# Fitting a minibinder to the HSDR_N domain

Charged and polar side chains are comfortable in water, so a binder that covers them has to replace the hydrogen bonds it takes away. Where they lie among aromatic rings, it must also supply close packing. That is the problem at this site on the N-terminal domain of a type I restriction enzyme R protein (HSDR_N) from Halobacteria. All structures and binding outcomes here come from computation, not measurement.

Target sequence: MTSEKTTSTSITDHSGLAEQLLRVYENFADEFSRRDVPVHLSNVAREGKYLKGKKLGQHPERFVEQYLIWPTLELLDYEFWAQPYGYPKWDKTRPDFAIKNFDCGLDCAVIGEVKTPNKFEYGKEQMEDYLKSDLGEATVGITTDGVRWNIEARPEKSSELLEVVDVNFHDVVRKLPSRHEERESYPSHRTRQEMEMVELLKRESVEGKAAKALTEAVGE

Starting minibinder, 94 residues: MKVKLIKKKLIPDKGKNSMFNLILEIDKDGKKRNLFVEYNKKYRQLFLYESDKDLKELEDLIDKVEMPEGKDVLNSFDEEEVEQIKKFIDKEIQ

Backbone model:
């Protein structure tokens, strides 16, 4: 069996994670346009006004999952179950997703909560309740609305939660032009620099940070 | 368990044909329910909602690409039953 990792040169070699995530946000905005729902990304990120289910034609969290969160998880090399079966239940509540390919050197259960952009803090409270009620099973929780990503870890023998990652793309999303042609003229390298914090969300990066945080909490 | 399609509606999404709203009649142990369904074909993600609206109201909503209020009832089904529903939907939307 041969395992070979080869760096190849291609035209797309210059499309880093930051630029790819911008394409995810652009597709999200375009989907509002196709549904004749007025949208400015700043209004979605700040108010959530246009994510009301009836006008959107989907449950708001489903729309956010489909066009922001699932594509972002795939971009960041996560494999996941949406609404997982057989996953340990806390108070008979099923998490919105669970990660399949996470390895922090411990038997980790990694669960996720999805919220619309204007409900992030509520989702974070729900995730913290999950983690604090888990008597030894779930160790990592991801809370996201697709714009902000918060990742917390619970050491096995501690009630104190450890922040592993907290990334918020709101300021970048607010600056994106609403028209496609204007986006092509937007200074992409500046936008790329502002979004380089997406590198903190890569699965391998988060695995390392979670492992370090959990190990340090126990090793005292 | 028996699954019958009442109505389906593709949600427009740049021709990717990923997201569908459906109305399914599900007969489980002799008990029939009409469920409003959201299904993501790409991720095989299934959501089942029970609404107090009658079938005509549900059909009107699905035609308008609108959501009823409803209770998530996915936990009323075990994994094999959910997989049966997903396979049924996959066949109907191909």
């Amino acid at each position: 069996m041969t395992s070979e990792k080869t760096t190849s040169t291609s035209i797309t070699d210059h499309s880093g994670l930051a630029e790819q995530l911008l394409r995810v946000y652009e597709n999200f905005a375009d989907e509002f346009s196709r549904r004749d729902v007025p949208v400015h990304l700043s209004n979605v990120a700040r108010e959530g006004k246009y994510l009301k289910g009836k006008k959107l034609g989907q449950h708001p969290e489903r729309f956010v999952e489909q066009y922001l969160i699932w594509p972002t998880l795939e971009l960041l090399d996560y494999e996941f179950w949406a609404q997982p079966y057989g996953y340990p239940k806390w108070d008979k509540t099923r998490p919105d997703f669970a990660i399949k390919n996470f390895d922090c050197g411990l038997d980790c259960a990694v669960i996720g909560e999805v919220k619309t952009p204007n409900k992030f803090e509520y989702g974070k409270e729900q995730m913290e309740d999950y983690l604090k009620s888990d008597l030894g099973e779930a160790t990592v929780g991801i809370t996201t609305d697709g714009v902000r990503w918060n990742i917390e870890a619970r050491p096995e023998k501690s009630s104190e939660l450890l922040e592993v990652v907290d990334v918020n793309f709101h300021d970048v999303v607010r600056k994106l032009p609403s028209r496609h042609e204007e986006r092509e003229s937007y200074p992409s390298h500046r936008t790329r620099q502002e979004m380089e914090m997406v590198e903190l969300l890569k699965r391998e990066s988060v695995e390392g940070k979670a492992a370090k945080a959990l190990t340090e909490a126990v090793g005292e | 368990m028996k699954v019958k399609l009442i109505k389906k509606k593709l949600i427009p999404d740049k021709g990717k044909n990923s997201m569908f709203n459906l109305i399914l009649e599900i007969d489980k142990d002799g008990k029939k329910r009409n469920l409003f369904v959201e299904y993501n074909k790409k991720y095989r993600q299934l959501f089942l909602y029970e609404s107090d609206k009658d079938l005509k109201e549900l059909e009107d909503l699905i035609d308008k690409v609108e959501m009823p209020e409803g209770k998530d009832v996915l936990n009323s089904f075990d994994e094999e039953e959910v997989e049966q529903i997903k396979k049924f939907i996959d066949k109907e939307i191909q």

Every mutation is in the binder. Each variant is built on and compared with the template, the best design so far.

## The outer loops and the strand facing target Arg62

With p.Asn75Asp, predicted affinity is essentially unchanged. The loop asparagine hydrogen-bonds to target Arg94, and aspartate turns this into a salt bridge. The cost of drawing a charge out of water may cancel the added attraction. The starting design remains the template.

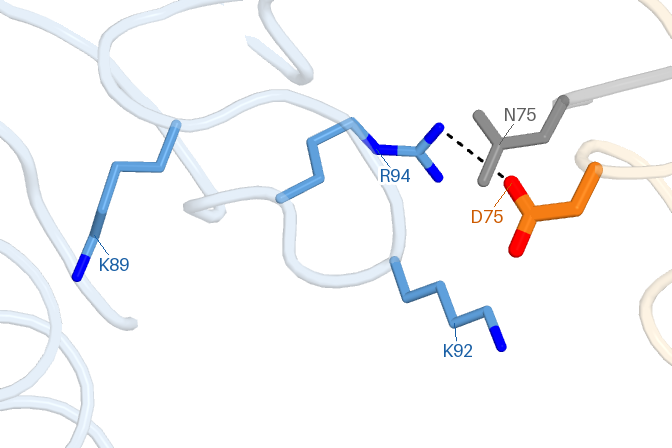
The p.Asn75Asp site, with the old side chain in gray, the new one in orange, and target Lys89, Lys92 and Arg94 in blue. Here and below, any dashes link polar atoms that lie close in one sampled model; the text counts only contacts that most of the models share.

The pair p.Lys16Asp/p.Phe47His ranks far higher and becomes the template. On strand 4, binder Phe47 rests against target Arg62 and Gln83; histidine keeps a ring against Arg62 and adds a hydrogen bond to it. Loop position 16 goes from no lasting contact to grazing target Gln66. Elsewhere, binder Glu38 gains a hydrogen bond to target His59, while binder Lys14 loses contacts with target Asn27 and Asp30. A polar ring plausibly suits these polar neighbors, but the two mutations share the credit.

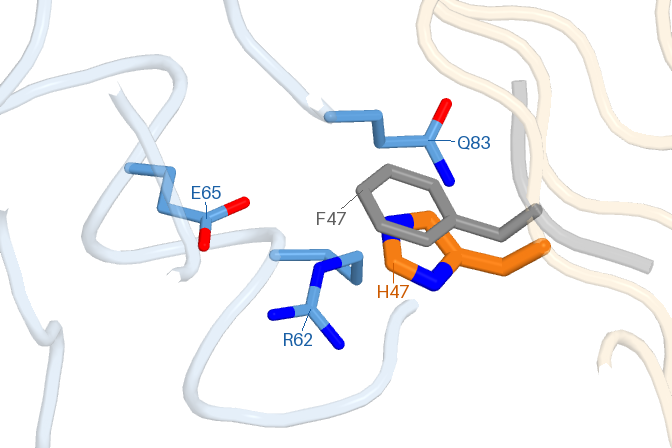
The p.Phe47His mutation beside target Arg62, Glu65 and Gln83.

Predicted affinity decreases sharply with p.Asp13Lys/p.His47Phe. Restoring phenylalanine removes the hydrogen bond to target Arg62. In the loop, lysine still lies against target Tyr67 but lacks the aspartate's hydrogen bond to it, and binder Ile11 slips off target Gln58. Either missing bond could contribute, and the template keeps Asp13 and His47.

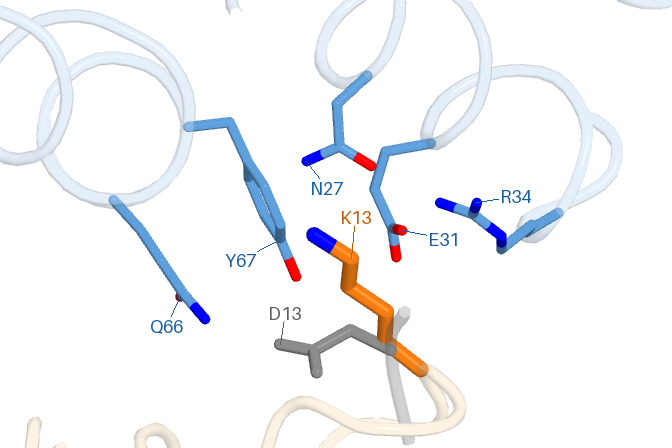
The p.Asp13Lys mutation with target Glu31, Arg34, Gln66 and Tyr67.

The variant p.Ile11Arg/p.Glu79Asp ranks about level with the template and is set aside. Arginine trades packing against target Gln58 for a hydrogen bond to the backbone of target Gly57, bringing its positive charge near target Arg35. On helix 2, aspartate retains contact with target Tyr85 and adds a salt bridge to target Arg94 and a hydrogen bond to the target's Gly86 backbone. Binder Asn75 and Phe77 gain contacts while binder Asp13, Asn21 and Glu38 lose some, so the changes may offset one another.

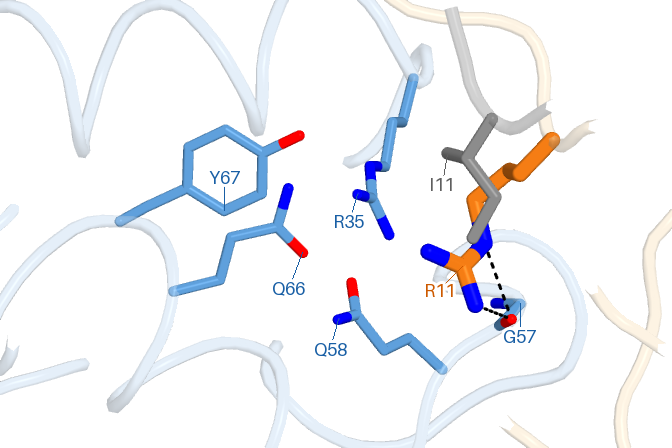
The p.Ile11Arg mutation near target Arg35, Gly57 and Gln58.

The calculation is indifferent to p.Asp78Lys. Neither side chain at this loop position holds a contact with the target, which probably explains why reversing the charge matters so little. A backbone hydrogen bond appears between binder Met67 and target Lys54, but the template stands.

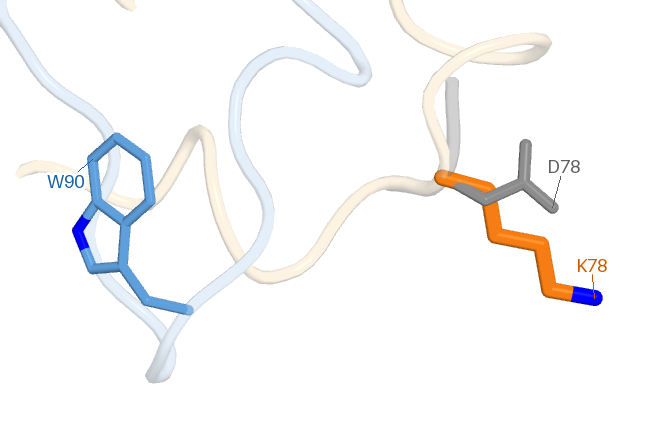
The p.Asp78Lys mutation, shown with target Trp90.

## The binder's sheet and the loop before helix 2

The mutation p.Met19Ala is favored by the calculation and joins the template. In the previous template, this strand 2 methionine leans on target Gln66, whereas alanine only brushes target Gln58 and Gln66. The contacts do not explain the gain, though a long, flexible side chain may cost more to hold in place than its packing returns.

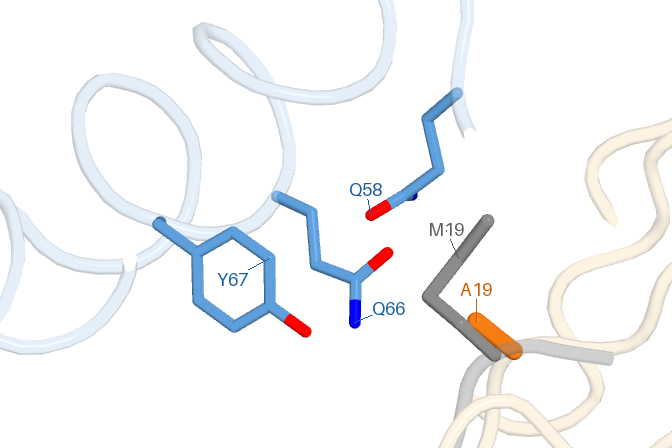
The p.Met19Ala mutation opposite target Gln58, Gln66 and Tyr67.

Predicted affinity holds steady with p.Leu74Val/p.Phe77His, and neither loop mutation is kept. Leucine lies against target Arg94, while the shorter valine just reaches target Gln83. Histidine gives up the phenylalanine's faint contact with target Tyr85. These contacts seem to contribute little.

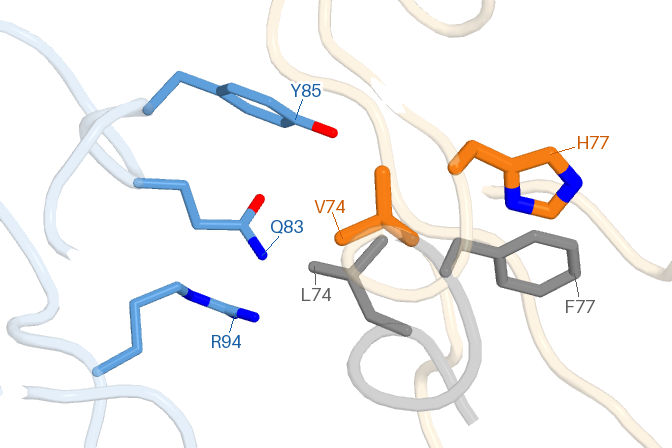
The p.Leu74Val/p.Phe77His pair with target Gln83, Tyr85 and Arg94.

The calculation strongly disfavors p.Gln45Phe/p.Leu74Lys. Binder Gln45, on strand 4, hydrogen-bonds to target Glu65 and Trp70. Phenylalanine sits against target Trp70 and Ala82 but can form neither bond. Position 74 shifts from target Arg94 to Gln83, and the backbone of binder Leu46 loses its hydrogen bond to that glutamine. The missing amide at position 45 is a likely cause, although this pair cannot establish it.

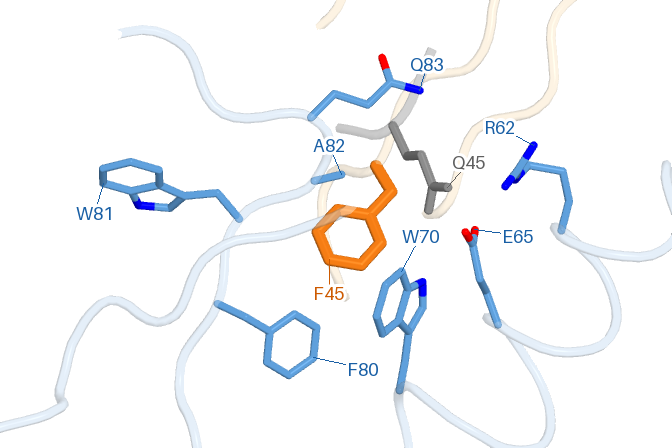
The p.Gln45Phe mutation among target Glu65, Trp70, Ala82 and Gln83.

On its own, p.Gln45Leu ranks far lower, so the template retains glutamine. Leucine is similar in size and fits against target Trp70, Ala82 and Gln83, yet the hydrogen bonds to target Glu65 and Trp70 are gone. An amide can donate to a carboxylate while accepting from an indole NH. Leucine probably covers these groups without satisfying them.

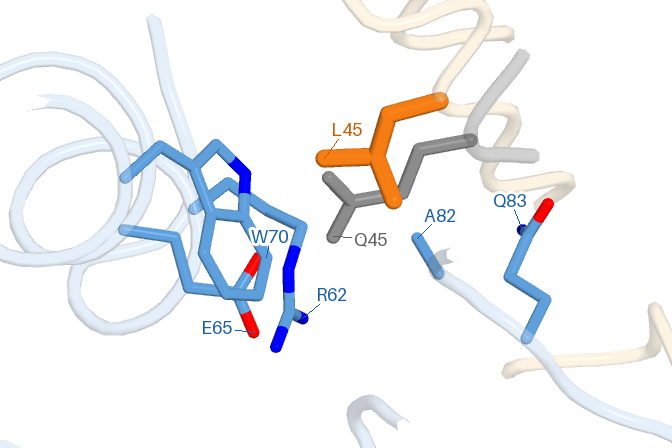
The p.Gln45Leu mutation facing target Glu65, Trp70 and Ala82.

## Loops around target Gly57 and Gln58

Predicted affinity increases with p.Val65Gly/p.Met67Val, and both mutations are carried forward. Valine at position 67 preserves the methionine's packing against target Gly57, Gln58 and His59 and extends it to target Gly53. Position 65 only skims the target before and after. The backbone of binder Pro68 gains a hydrogen bond to target His59, while binder Ile11 eases away from target Gln58. A flexible glycine and a compact valine may together let the loop settle more snugly.

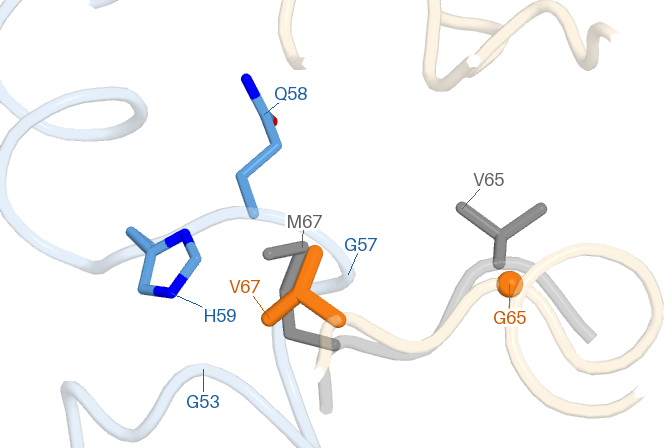
The p.Val65Gly/p.Met67Val pair along target Gly53, Gly57, Gln58 and His59.

The variant p.Ile11Gln ranks lower and is dropped. Isoleucine now makes only glancing contact with target Arg35, Gly57 and Gln58. Glutamine sits more fully against Gln58, and binder Asn40 picks up target Gln66, but binder Asp13 loses its hydrogen bonds to target Gln66 and Tyr67. The penalty may therefore come from disturbing a neighbor in the loop.

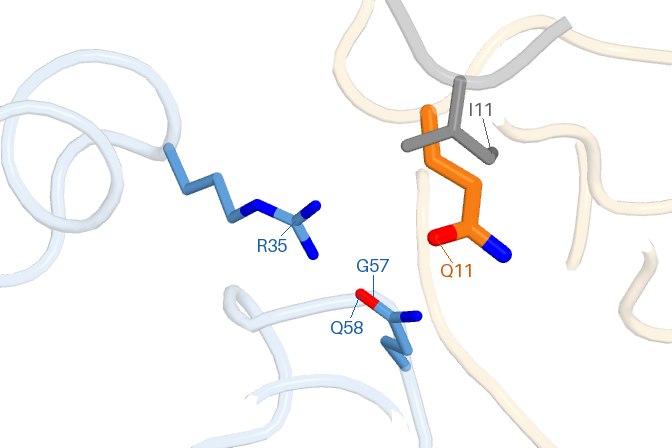
The p.Ile11Gln mutation beside target Arg35, Gly57 and Gln58.

With p.Glu66Ala, the ranking hardly moves and the template stays. The loop glutamate lies along target Lys54 without forming a salt bridge, and alanine scarcely reaches that lysine. This packing appears dispensable.

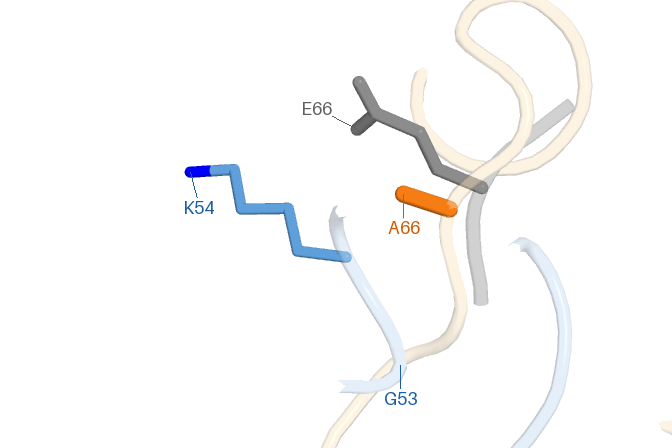
The p.Glu66Ala mutation with target Gly53 and Lys54.

## Strand 4 and its surroundings

The combination p.Gln45Ile/p.Tyr49Trp is disfavored by the calculation. Isoleucine contacts target Trp70 and Ala82 but forfeits the glutamine's hydrogen bonds. Farther along the strand, tryptophan keeps the tyrosine's packing against target His59 and adds a hydrogen bond to it. That may soften the loss, but tryptophan is not tested alone, and neither mutation is kept.

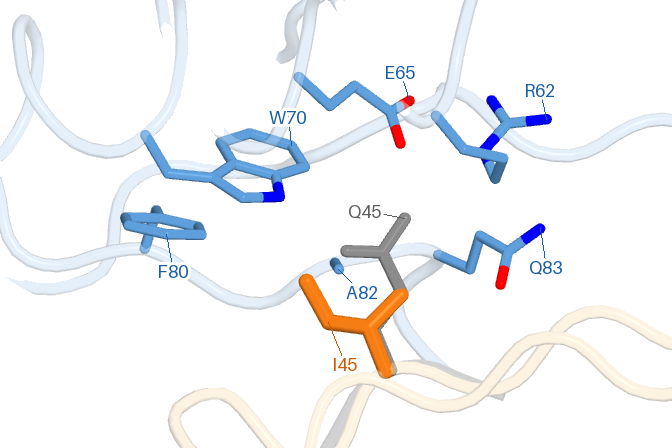
The p.Gln45Ile mutation near target Glu65, Trp70 and Ala82.

For p.Ile11Asp/p.Gln45Leu, predicted affinity decreases steeply, leaving the template as it is. Leucine again lacks the bonds to target Glu65 and Trp70. The new aspartate finds no stable partner, and binder Asp13 loses its bonds to target Gln66 and Tyr67. Since leucine alone carries a large penalty, the share due to position 11 is unclear.

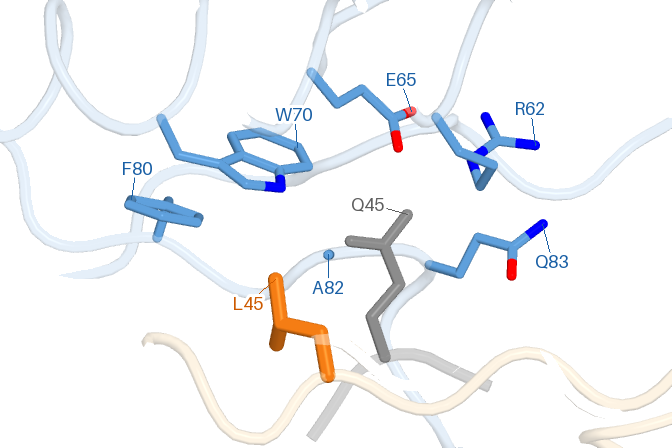
The p.Gln45Leu mutation with target Glu65, Trp70, Phe80 and Ala82.

The variant p.Asn21His/p.His47Asp ranks lower than the template. On strand 2, histidine maintains the asparagine's hydrogen bond to the backbone of target Gly57 and adds packing there. The template's His47 both touches and hydrogen-bonds to target Arg62 and Gln83; aspartate forms a salt bridge with Arg62 and bonds to Gln83 but no longer packs against the latter. Binder Asp13 also lets go of target Gln66 and Tyr67 as binder Asn17 moves in. Either mutation could be responsible, but a new salt bridge evidently does not guarantee a higher rank.

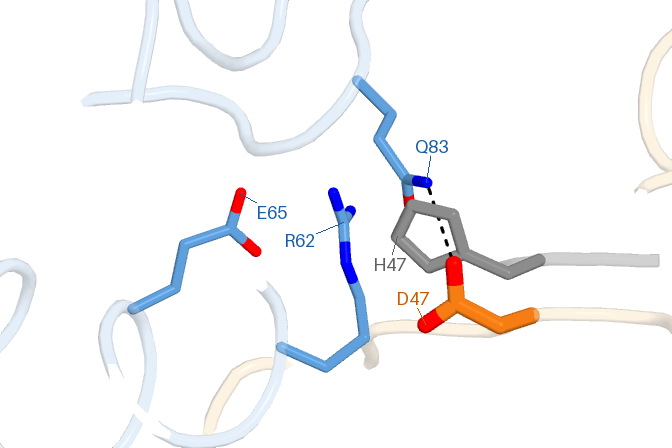
The p.His47Asp mutation beside target Arg62, Glu65 and Gln83.

## The whole interface

The best design combines p.Lys16Asp/p.Met19Ala/p.Phe47His/p.Val65Gly/p.Met67Val. It ranks far higher than the start, and its interface is predicted with confidence.

Final sequence: MKVKLIKKKLIPDKGDNSAFNLILEIDKDGKKRNLFVEYNKKYRQLHLYESDKDLKELEDLIDKGEVPEGKDVLNSFDEEEVEQIKKFIDKEIQ

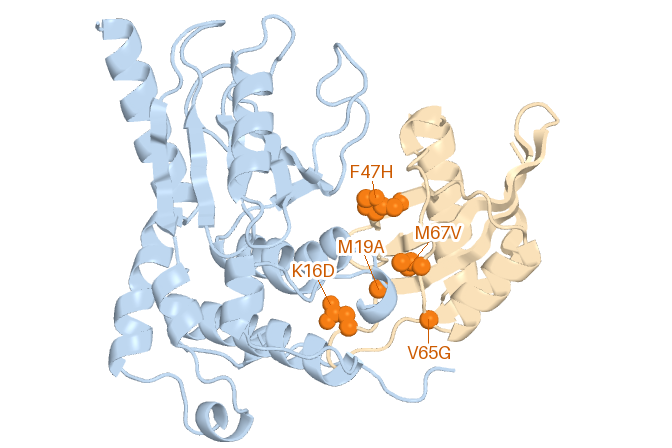
The final complex, with the target in pale blue, the binder in pale orange and the side chains that differ from the start as orange spheres.

The predictions most clearly favor glutamine at binder position 45, where its amide pairs with both target Glu65 and Trp70. At position 47 they favor designs with histidine, a polar ring that packs against and bonds to target Arg62 and Gln83, although that evidence comes only from paired mutations. They also prefer a small side chain at 19, and Gly65 together with Val67 in the loop along target Gly53 to His59.

Higher-ranked designs keep binder Asp13 bonded to target Tyr67, and no replacement tried for nearby Ile11 brings a gain. Binder Glu38 against target His59, and binder Lys42 and Tyr43 against target Glu74, also support the modelled interface, though no variant tests them. Binder positions 66, 75 and 78 tolerate the single changes tried.

The predictions argue against hydrophobic side chains at 45, changes that dislodge Asp13, and counting on extra salt bridges for affinity. On this surface, they favor packing that keeps the target's polar groups supplied with hydrogen-bond partners.